# Interface mutations in a minibinder against a HEPN domain-containing protein

The target is a HEPN domain-containing protein.

Target sequence: MKEQVVKEWIERGKHDLEVAKILLAEEGYFDVVLFHLHQAVEKYLKGFLIHKGWELKKIHDLELLVTEAMSFDDVFQKYLDFGRKLTAFYYEGRYPPGPITPYSKEEVEKMIETAEEIINKLKEGIE

Starting binder sequence: SMTREQAVEEALDDAVFYTRQGIPERVIKRIVKYIIFSDSGETDEDAKNALIDEVVEEGKRRAAQ

This is the structural model for those sequences.
């Protein structure tokens, strides 16, 4: 049961990551790209935390989820600022009249690279 | 592993959302195909395309409401 729940979170997170990449290749819709990137990281974090015995909570704040992950492995400390930044883009892109934040393709690409780093570390911690 | 029905439901919700965002139909079809069929093992391309078209058309109908 718990192992199956973890697999489902990871599978849905994998879907979000791939959709973010599909949308990035279309060279636009960066707000939608970042929305899916946030969802990917959130779902992998939740899968990792549930695997470690954490009780599922309705949390979308990646800084909080990274803080929870740190209680199991200090390696995640370096992603606190990334989690905060990505969560801000998630809320700003979802709710008008959020601030207009310019997105360059290069900035979005770097955020995907960082997301893939944390995702790979989370996957290692599940395996 | 999602059931076909769960994957279709997810893809339909996405199709509504992407249509409202102005994302081109061809891109929406790529995403819908990935969500429904990426791990399905289905090899009948005509059946795949029929389902993808159905989901995308329903998404467009809901987005217009």
């Amino acid at each position: 049961m718990k192992e199956q729940v973890v697999k489902e979170w990871i599978e849905r997170g994998k879907h979000d990551l791939e959709v973010a990449k599909i949308l990035l290749a279309e060279e636009g819709y960066f707000d939608v790209v970042l929305f899916h990137l946030h969802q990917a990281v959130e779902k992998y974090l939740k899968g990792f935390l549930i695997h470690k015995g954490w009780e599922l909570k309705k949390i979308h704040d990646l800084e909080l989820l990274v803080t929870e992950a740190m209680s199991f492995d200090d390696v995640f400390q370096k992603y606190l600022d990334f989690g905060r930044k990505l969560t801000a883009f998630y809320y700003e892109g979802r709710y008008p009249p959020g601030p207009i934040t310019p997105y360059s393709k290069e900035e979005v690409e770097k955020m995907i690279e960082t997301a893939e780093e944390i995702i790979n570390k989370l996957k290692e911690g599940i395996e | 592993s999602m059931t076909r029905e769960q994957a279709v439901e997810e893809a339909l919700d996405d199709a509504v959302f992407y249509t409202r965002q102005g994302i081109p139909e061809r891109v929406i079809k790529r995403i819908v195909k990935y969500i429904i069929f990426s791990d399905s093992g289905e090899t009948d391309e005509d059946a795949k395309n029929a389902l993808i078209d159905e989901v995308v058309e329903e998404g467009k109908r809901r987005a217009a409401q």

All structures and binding outcomes described here are computed predictions rather than measurements.

## The helices facing target H15, I22 and H36

The first mutant combines R to P at position 30 with Y to A at position 34, both in binder helix 2. R30 lies against target I22 and forms a salt bridge with target E26, while Y34 rests on target H15 and E18. The predicted effect is to weaken binding, so the starting sequence remains the working design. The mutant cannot be placed reliably on the target. Proline may distort the helix and alanine removes an aromatic surface, but their effects cannot be separated.

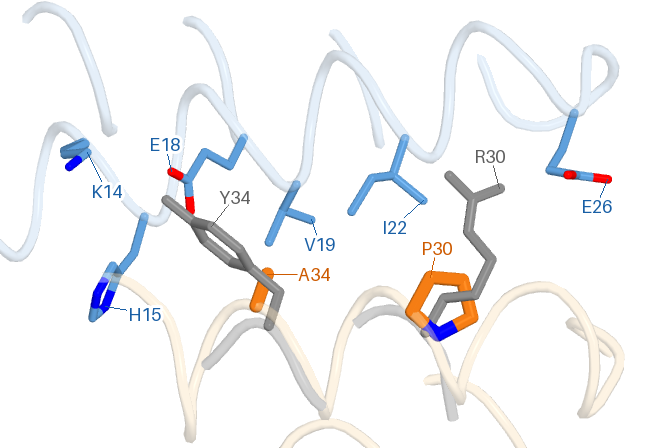
R to P at position 30 and Y to A at position 34 near target H15, E18, I22 and E26, with old side chains gray, new ones orange and target residues blue. The close-ups each come from a single predicted structure, whose polar contacts are dashed; the description keeps to bonds found in a majority of the models.

D to N at position 14 changes a helix 1 residue that has no stable contact with the target. In this model, the mutation appears to leave the binder better at binding, and N14 joins the working design. The asparagine only grazes target H36. Removing a negative charge at the edge of the interface may help, although so light a contact explains little.

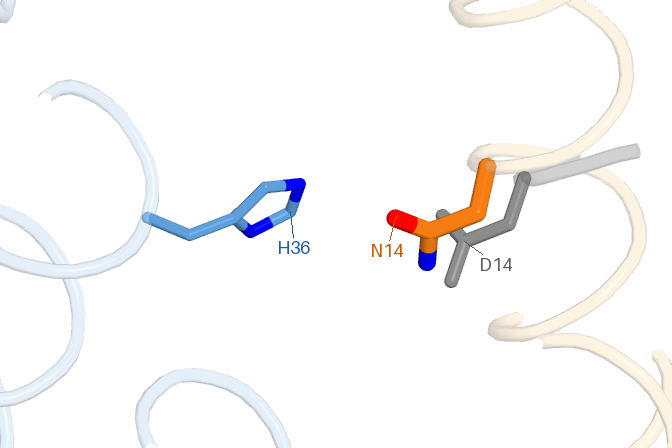
D to N at position 14, beside target H36.

Also in helix 1, N to V at position 14 is paired with F to L at position 17, where the phenylalanine lies against target F35. After these mutations, the predicted affinity is much lower, and neither is kept. Neither new residue holds a contact with the target, though binder Y18 now reaches target L23. Loss of the aromatic pairing is a plausible cause, but the valine may contribute too.

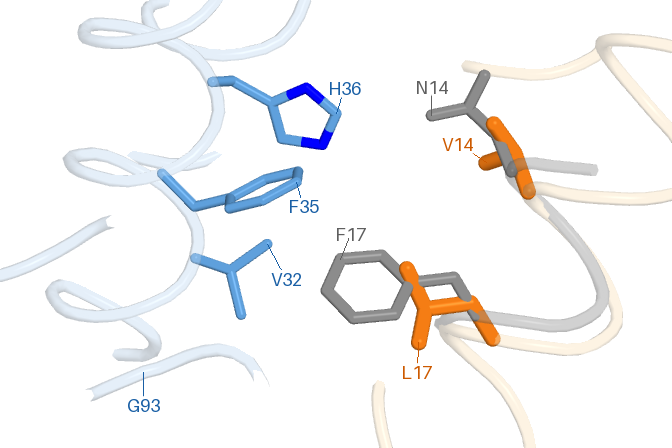
N to V at position 14 and F to L at position 17, with target V32, F35, H36 and G93.

The next mutant carries E to R at position 10 and Y to E at position 34. E10, in binder helix 1, forms a salt bridge with target R12 and both touches and hydrogen-bonds to target H15. Binder Y34 covers target H15, E18 and I22. The computed effect is to weaken binding greatly, and the pair is dropped. No dependable bound arrangement emerges. Repulsion may be responsible, since R10 would face target R12 and E34 would face target E18.

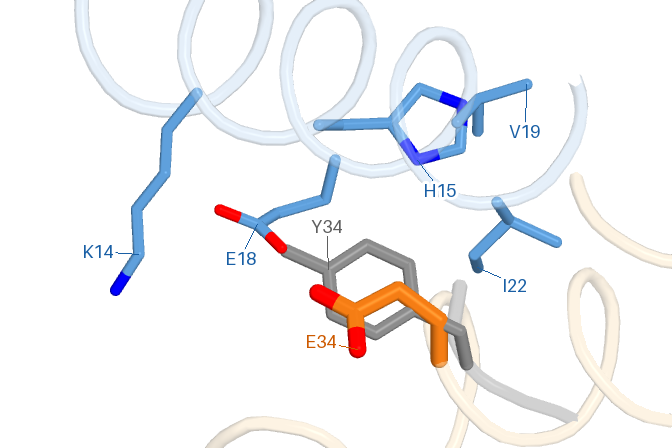
Y to E at position 34, with target H15, E18 and I22.

Y to R at position 34, made alone, replaces the same ring over target H15, E18 and I22. In this model, the binder appears far worse at binding, so the tyrosine stays. R34 makes a salt bridge with target E18 but gives up the other two partners, and binder F17 leaves target F35. A complementary charge seems a poor substitute for the ring's broad packing.

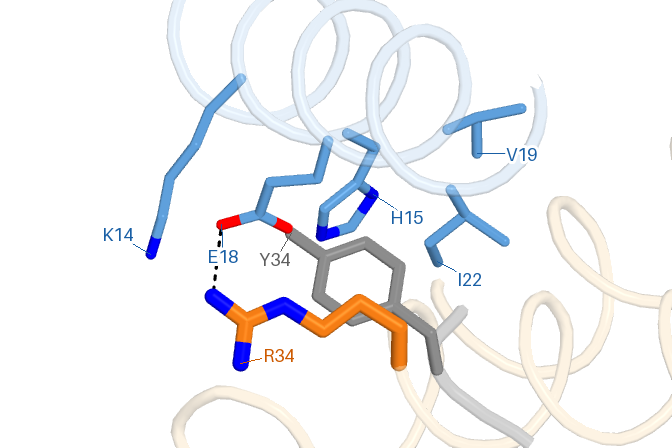
Y to R at position 34, with target H15, E18 and I22.

## The charged flanks around target E26 and R12

V to N at position 27 alters a helix 2 residue that sits against target E26. After this mutation, the expected affinity is much lower, and the valine is retained. The modelled complex is too uncertain for contacts to be read. Asparagine is more polar than valine and may pack poorly against the nonpolar stem of the glutamate.

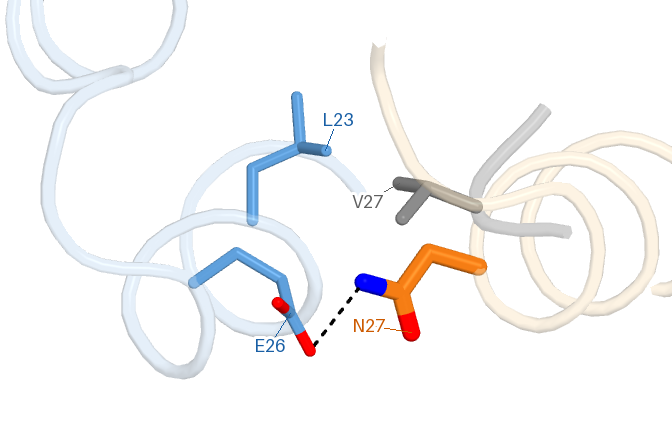
V to N at position 27, with target L23 and E26.

E to N at position 10 shortens and neutralizes the side chain that engages target R12 and H15. Its predicted effect is to weaken binding, and the working design keeps E10. The asparagine finds no lasting partner, and binder M2 loses its packing and backbone hydrogen bond with target E11. The glutamate's reach and charge probably help hold the binder's N-terminal end in place.

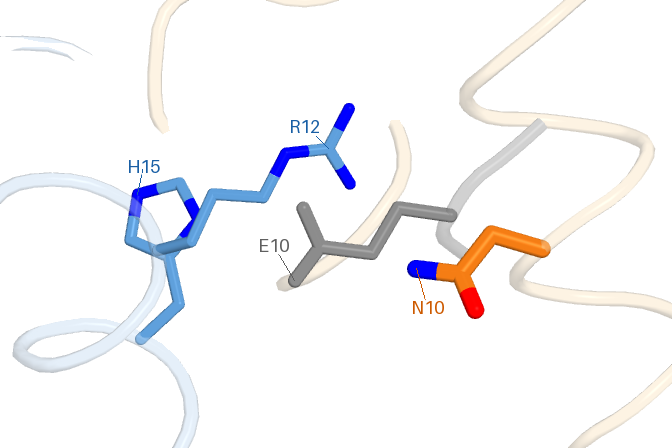
E to N at position 10, with target R12 and H15.

G to R at position 22 accompanies Y to T at position 34. G22, in the loop between binder helices 1 and 2, brushes target Y29, while Y34 spans target H15, E18 and I22. In this model, the pair appears to leave the binder worse at binding and is set aside. R22 makes no persistent contact, and T34 keeps only target E18. Binder Q21, I35 and D39 gain contacts with target P96, H15 and K14, respectively, but binder F17 loses target F35. Reduced packing at position 34 may outweigh the gains, though replacing a flexible loop glycine could also matter.

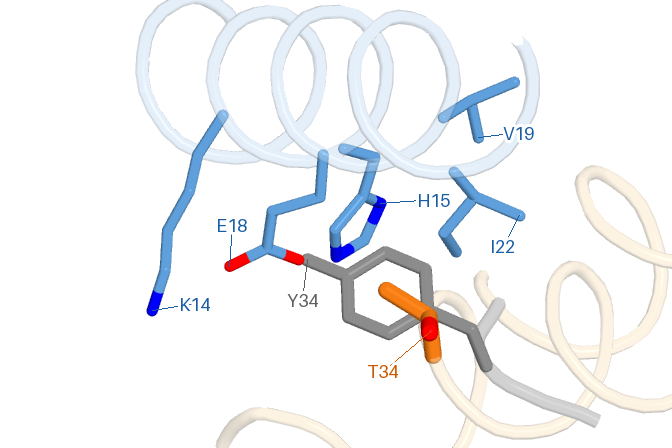
Y to T at position 34, with target H15, E18 and I22.

R to I at position 30 removes the arginine that lies on target I22 and pairs with target E26. After this mutation, the predicted affinity is about the same, and the working design is unchanged. The isoleucine only skims both residues, which suggests that this salt bridge contributes little overall.

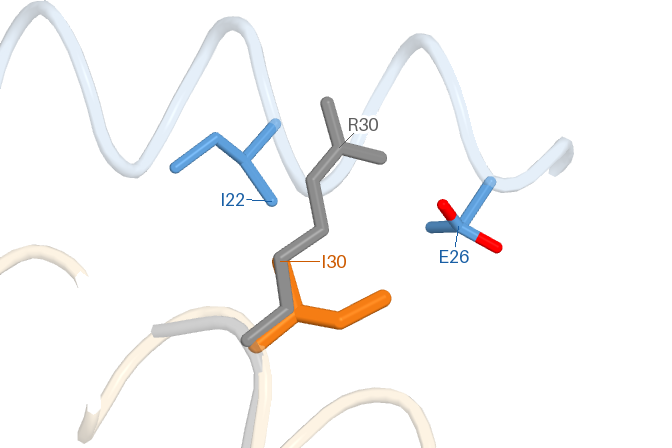
R to I at position 30, with target I22 and E26.

## The nonpolar surface and neighboring target H15

I to F at position 23 enlarges a loop residue that nestles against target Y29 and V32. The modelled effect is to weaken binding sharply, so the isoleucine remains. F23 keeps both partners and adds target L23, which binder Y18 also reaches, and binder D39 pairs with target K14. However, binder F17, P24 and I31 lose their packing on target F35, Y29 and L23, respectively. The larger ring appears to fit only by displacing other parts of the interface.

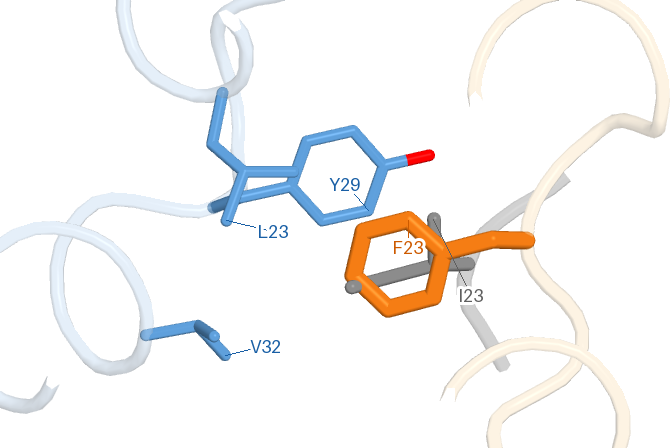
I to F at position 23, with target L23, Y29 and V32.

I to K at position 35 changes a helix 2 residue in light contact with target H15 and V19. In this model, the mutant appears worse at binding and is not carried forward. K35 grazes only target V19, binder E10 loses its hydrogen bond to target H15, and binder M2 releases target E11. A charge beside this partly nonpolar surface may unsettle the surrounding contacts.

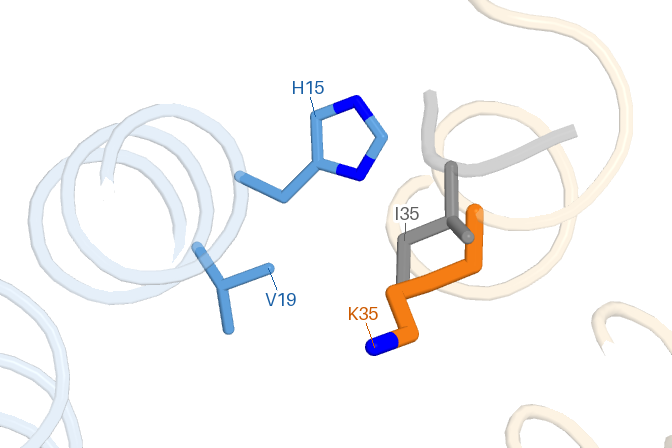
I to K at position 35, with target H15 and V19.

E to R at position 10, now on its own, reverses the charge that meets target R12 and H15. After this mutation, the computed affinity is far lower, and E10 stays. The arginine makes only glancing contact with both residues, and binder M2 again loses target E11. Repulsion from target R12 would explain why arginine costs more here than neutral asparagine does.

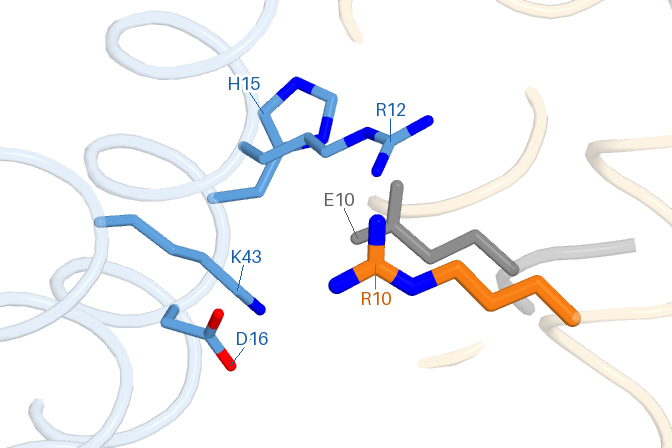
E to R at position 10, with target R12, H15, D16 and K43.

## The edges near target P96 and E11

Two helix 1 mutations come together, Q to A at position 6 and Q to H at position 21. Q6 lightly touches target R12, and Q21 rests on target V32. Their predicted effect is to strengthen binding, and both enter the working design. A6 still brushes target R12, H21 packs against target P96 as well as V32, and binder M2 gains target H15. A flat histidine ring is well suited to lying against proline, but neither mutation is tested alone, so the gain belongs to the pair.

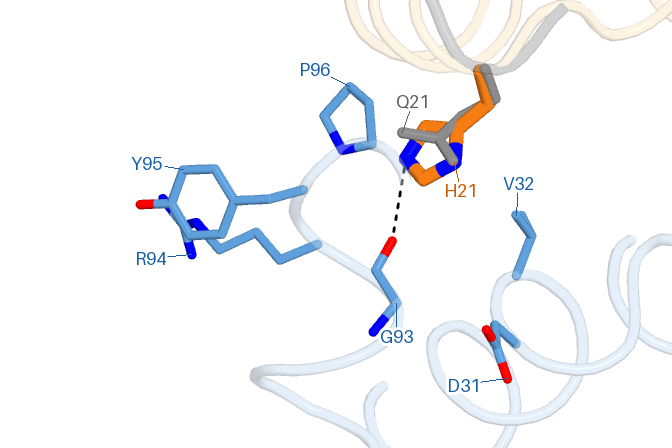
Q to H at position 21, with target V32, G93 and P96.

E to P at position 10 is combined with D to T at position 39. E10 engages target R12 and H15, while the loop residue D39 sits near the like-charged target E11. In this model, the binder appears much worse at binding, and both mutations are discarded. T39 meets target H15 and binder Y34 gains target V19, but P10 has no stable partner. Binder M2 also loses its hydrogen bond to target E11 and its packing on target R12 and H15. Losing the glutamate and straining helix 1 probably outweigh any relief of repulsion.

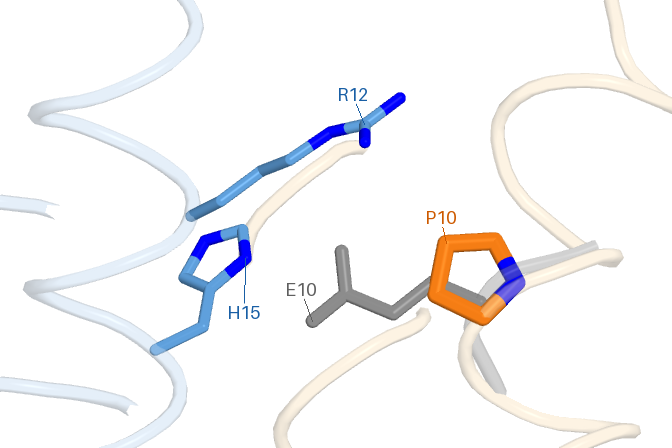
E to P at position 10, with target R12 and H15.

## The patch around target L23 and V32

Y to L at position 18 replaces a helix 1 ring that contacts target L23, V32 and H36 and hydrogen-bonds to that histidine. After this mutation, the predicted affinity is higher, and L18 joins the working design. The leucine touches the same residues only lightly. Binder F17 and I23 also lose target V32, and binder Y34 loses target I22. The contacts do not explain the improvement.

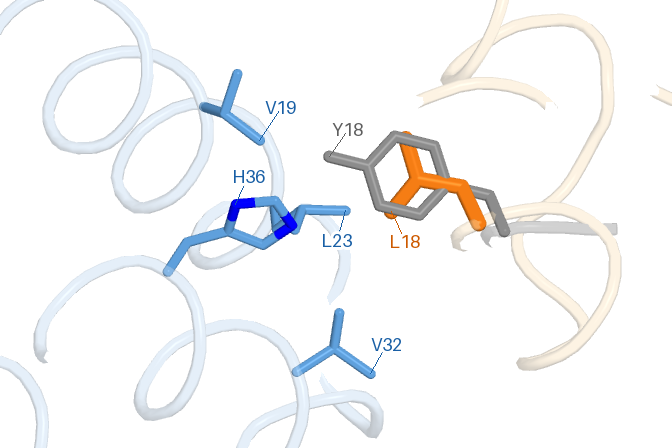
Y to L at position 18, with target V19, L23, V32 and H36.

S to K at position 1 is paired with I to M at position 23. The terminal S1 grazes target E11, and I23 sits against target L23 and Y29. The expected effect is to weaken binding, and neither mutation is adopted. K1 holds no contact, while M23 keeps both partners. The more flexible methionine may fit less snugly, but the contacts do not show which mutation is responsible.

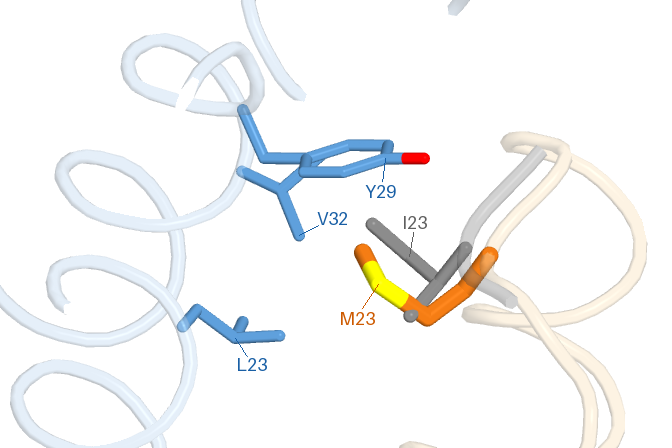
I to M at position 23, with target L23, Y29 and V32.

## The interface as a whole

The best design carries Q to A at position 6, D to N at position 14, Y to L at position 18 and Q to H at position 21. It is predicted to bind far better than the starting binder, and its interface is modelled with confidence.

Best design: SMTREAAVEEALDNAVFLTRHGIPERVIKRIVKYIIFSDSGETDEDAKNALIDEVVEEGKRRAAQ

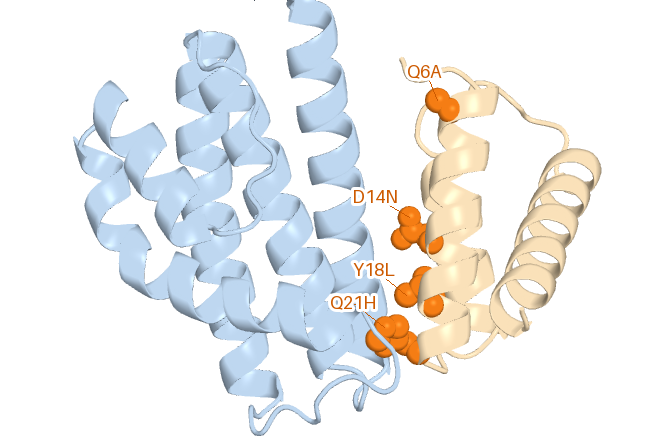
The whole final complex, with the target pale blue, the binder pale orange and side chains that differ from the start shown as orange spheres.

The predictions favor a binder that covers the target's exposed nonpolar and aromatic side chains. Binder Y34 lies across target H15 and E18, binder I31 across target V19, I22 and L23, and binder I23 against target L23 and Y29. Glutamate is preferred at binder position 10, beside target R12 and H15, and aliphatic residues at positions 18, 27 and 35. Neutral asparagine is favored over aspartate at position 14. Rings at binder positions 17 and 21, facing target F35 and P96, also appear useful, although that evidence comes from paired mutations. Binder R26 keeps a salt bridge with target E26, while position 30 tolerates losing its charge.

The predictions argue against a positive charge at binder position 10, a bulky ring at 23, a polar or charged residue at 27 or 35, replacement of the tyrosine at 34, and probably proline within either contacting helix. An added salt bridge or hydrogen bond is not by itself a sign of better predicted binding.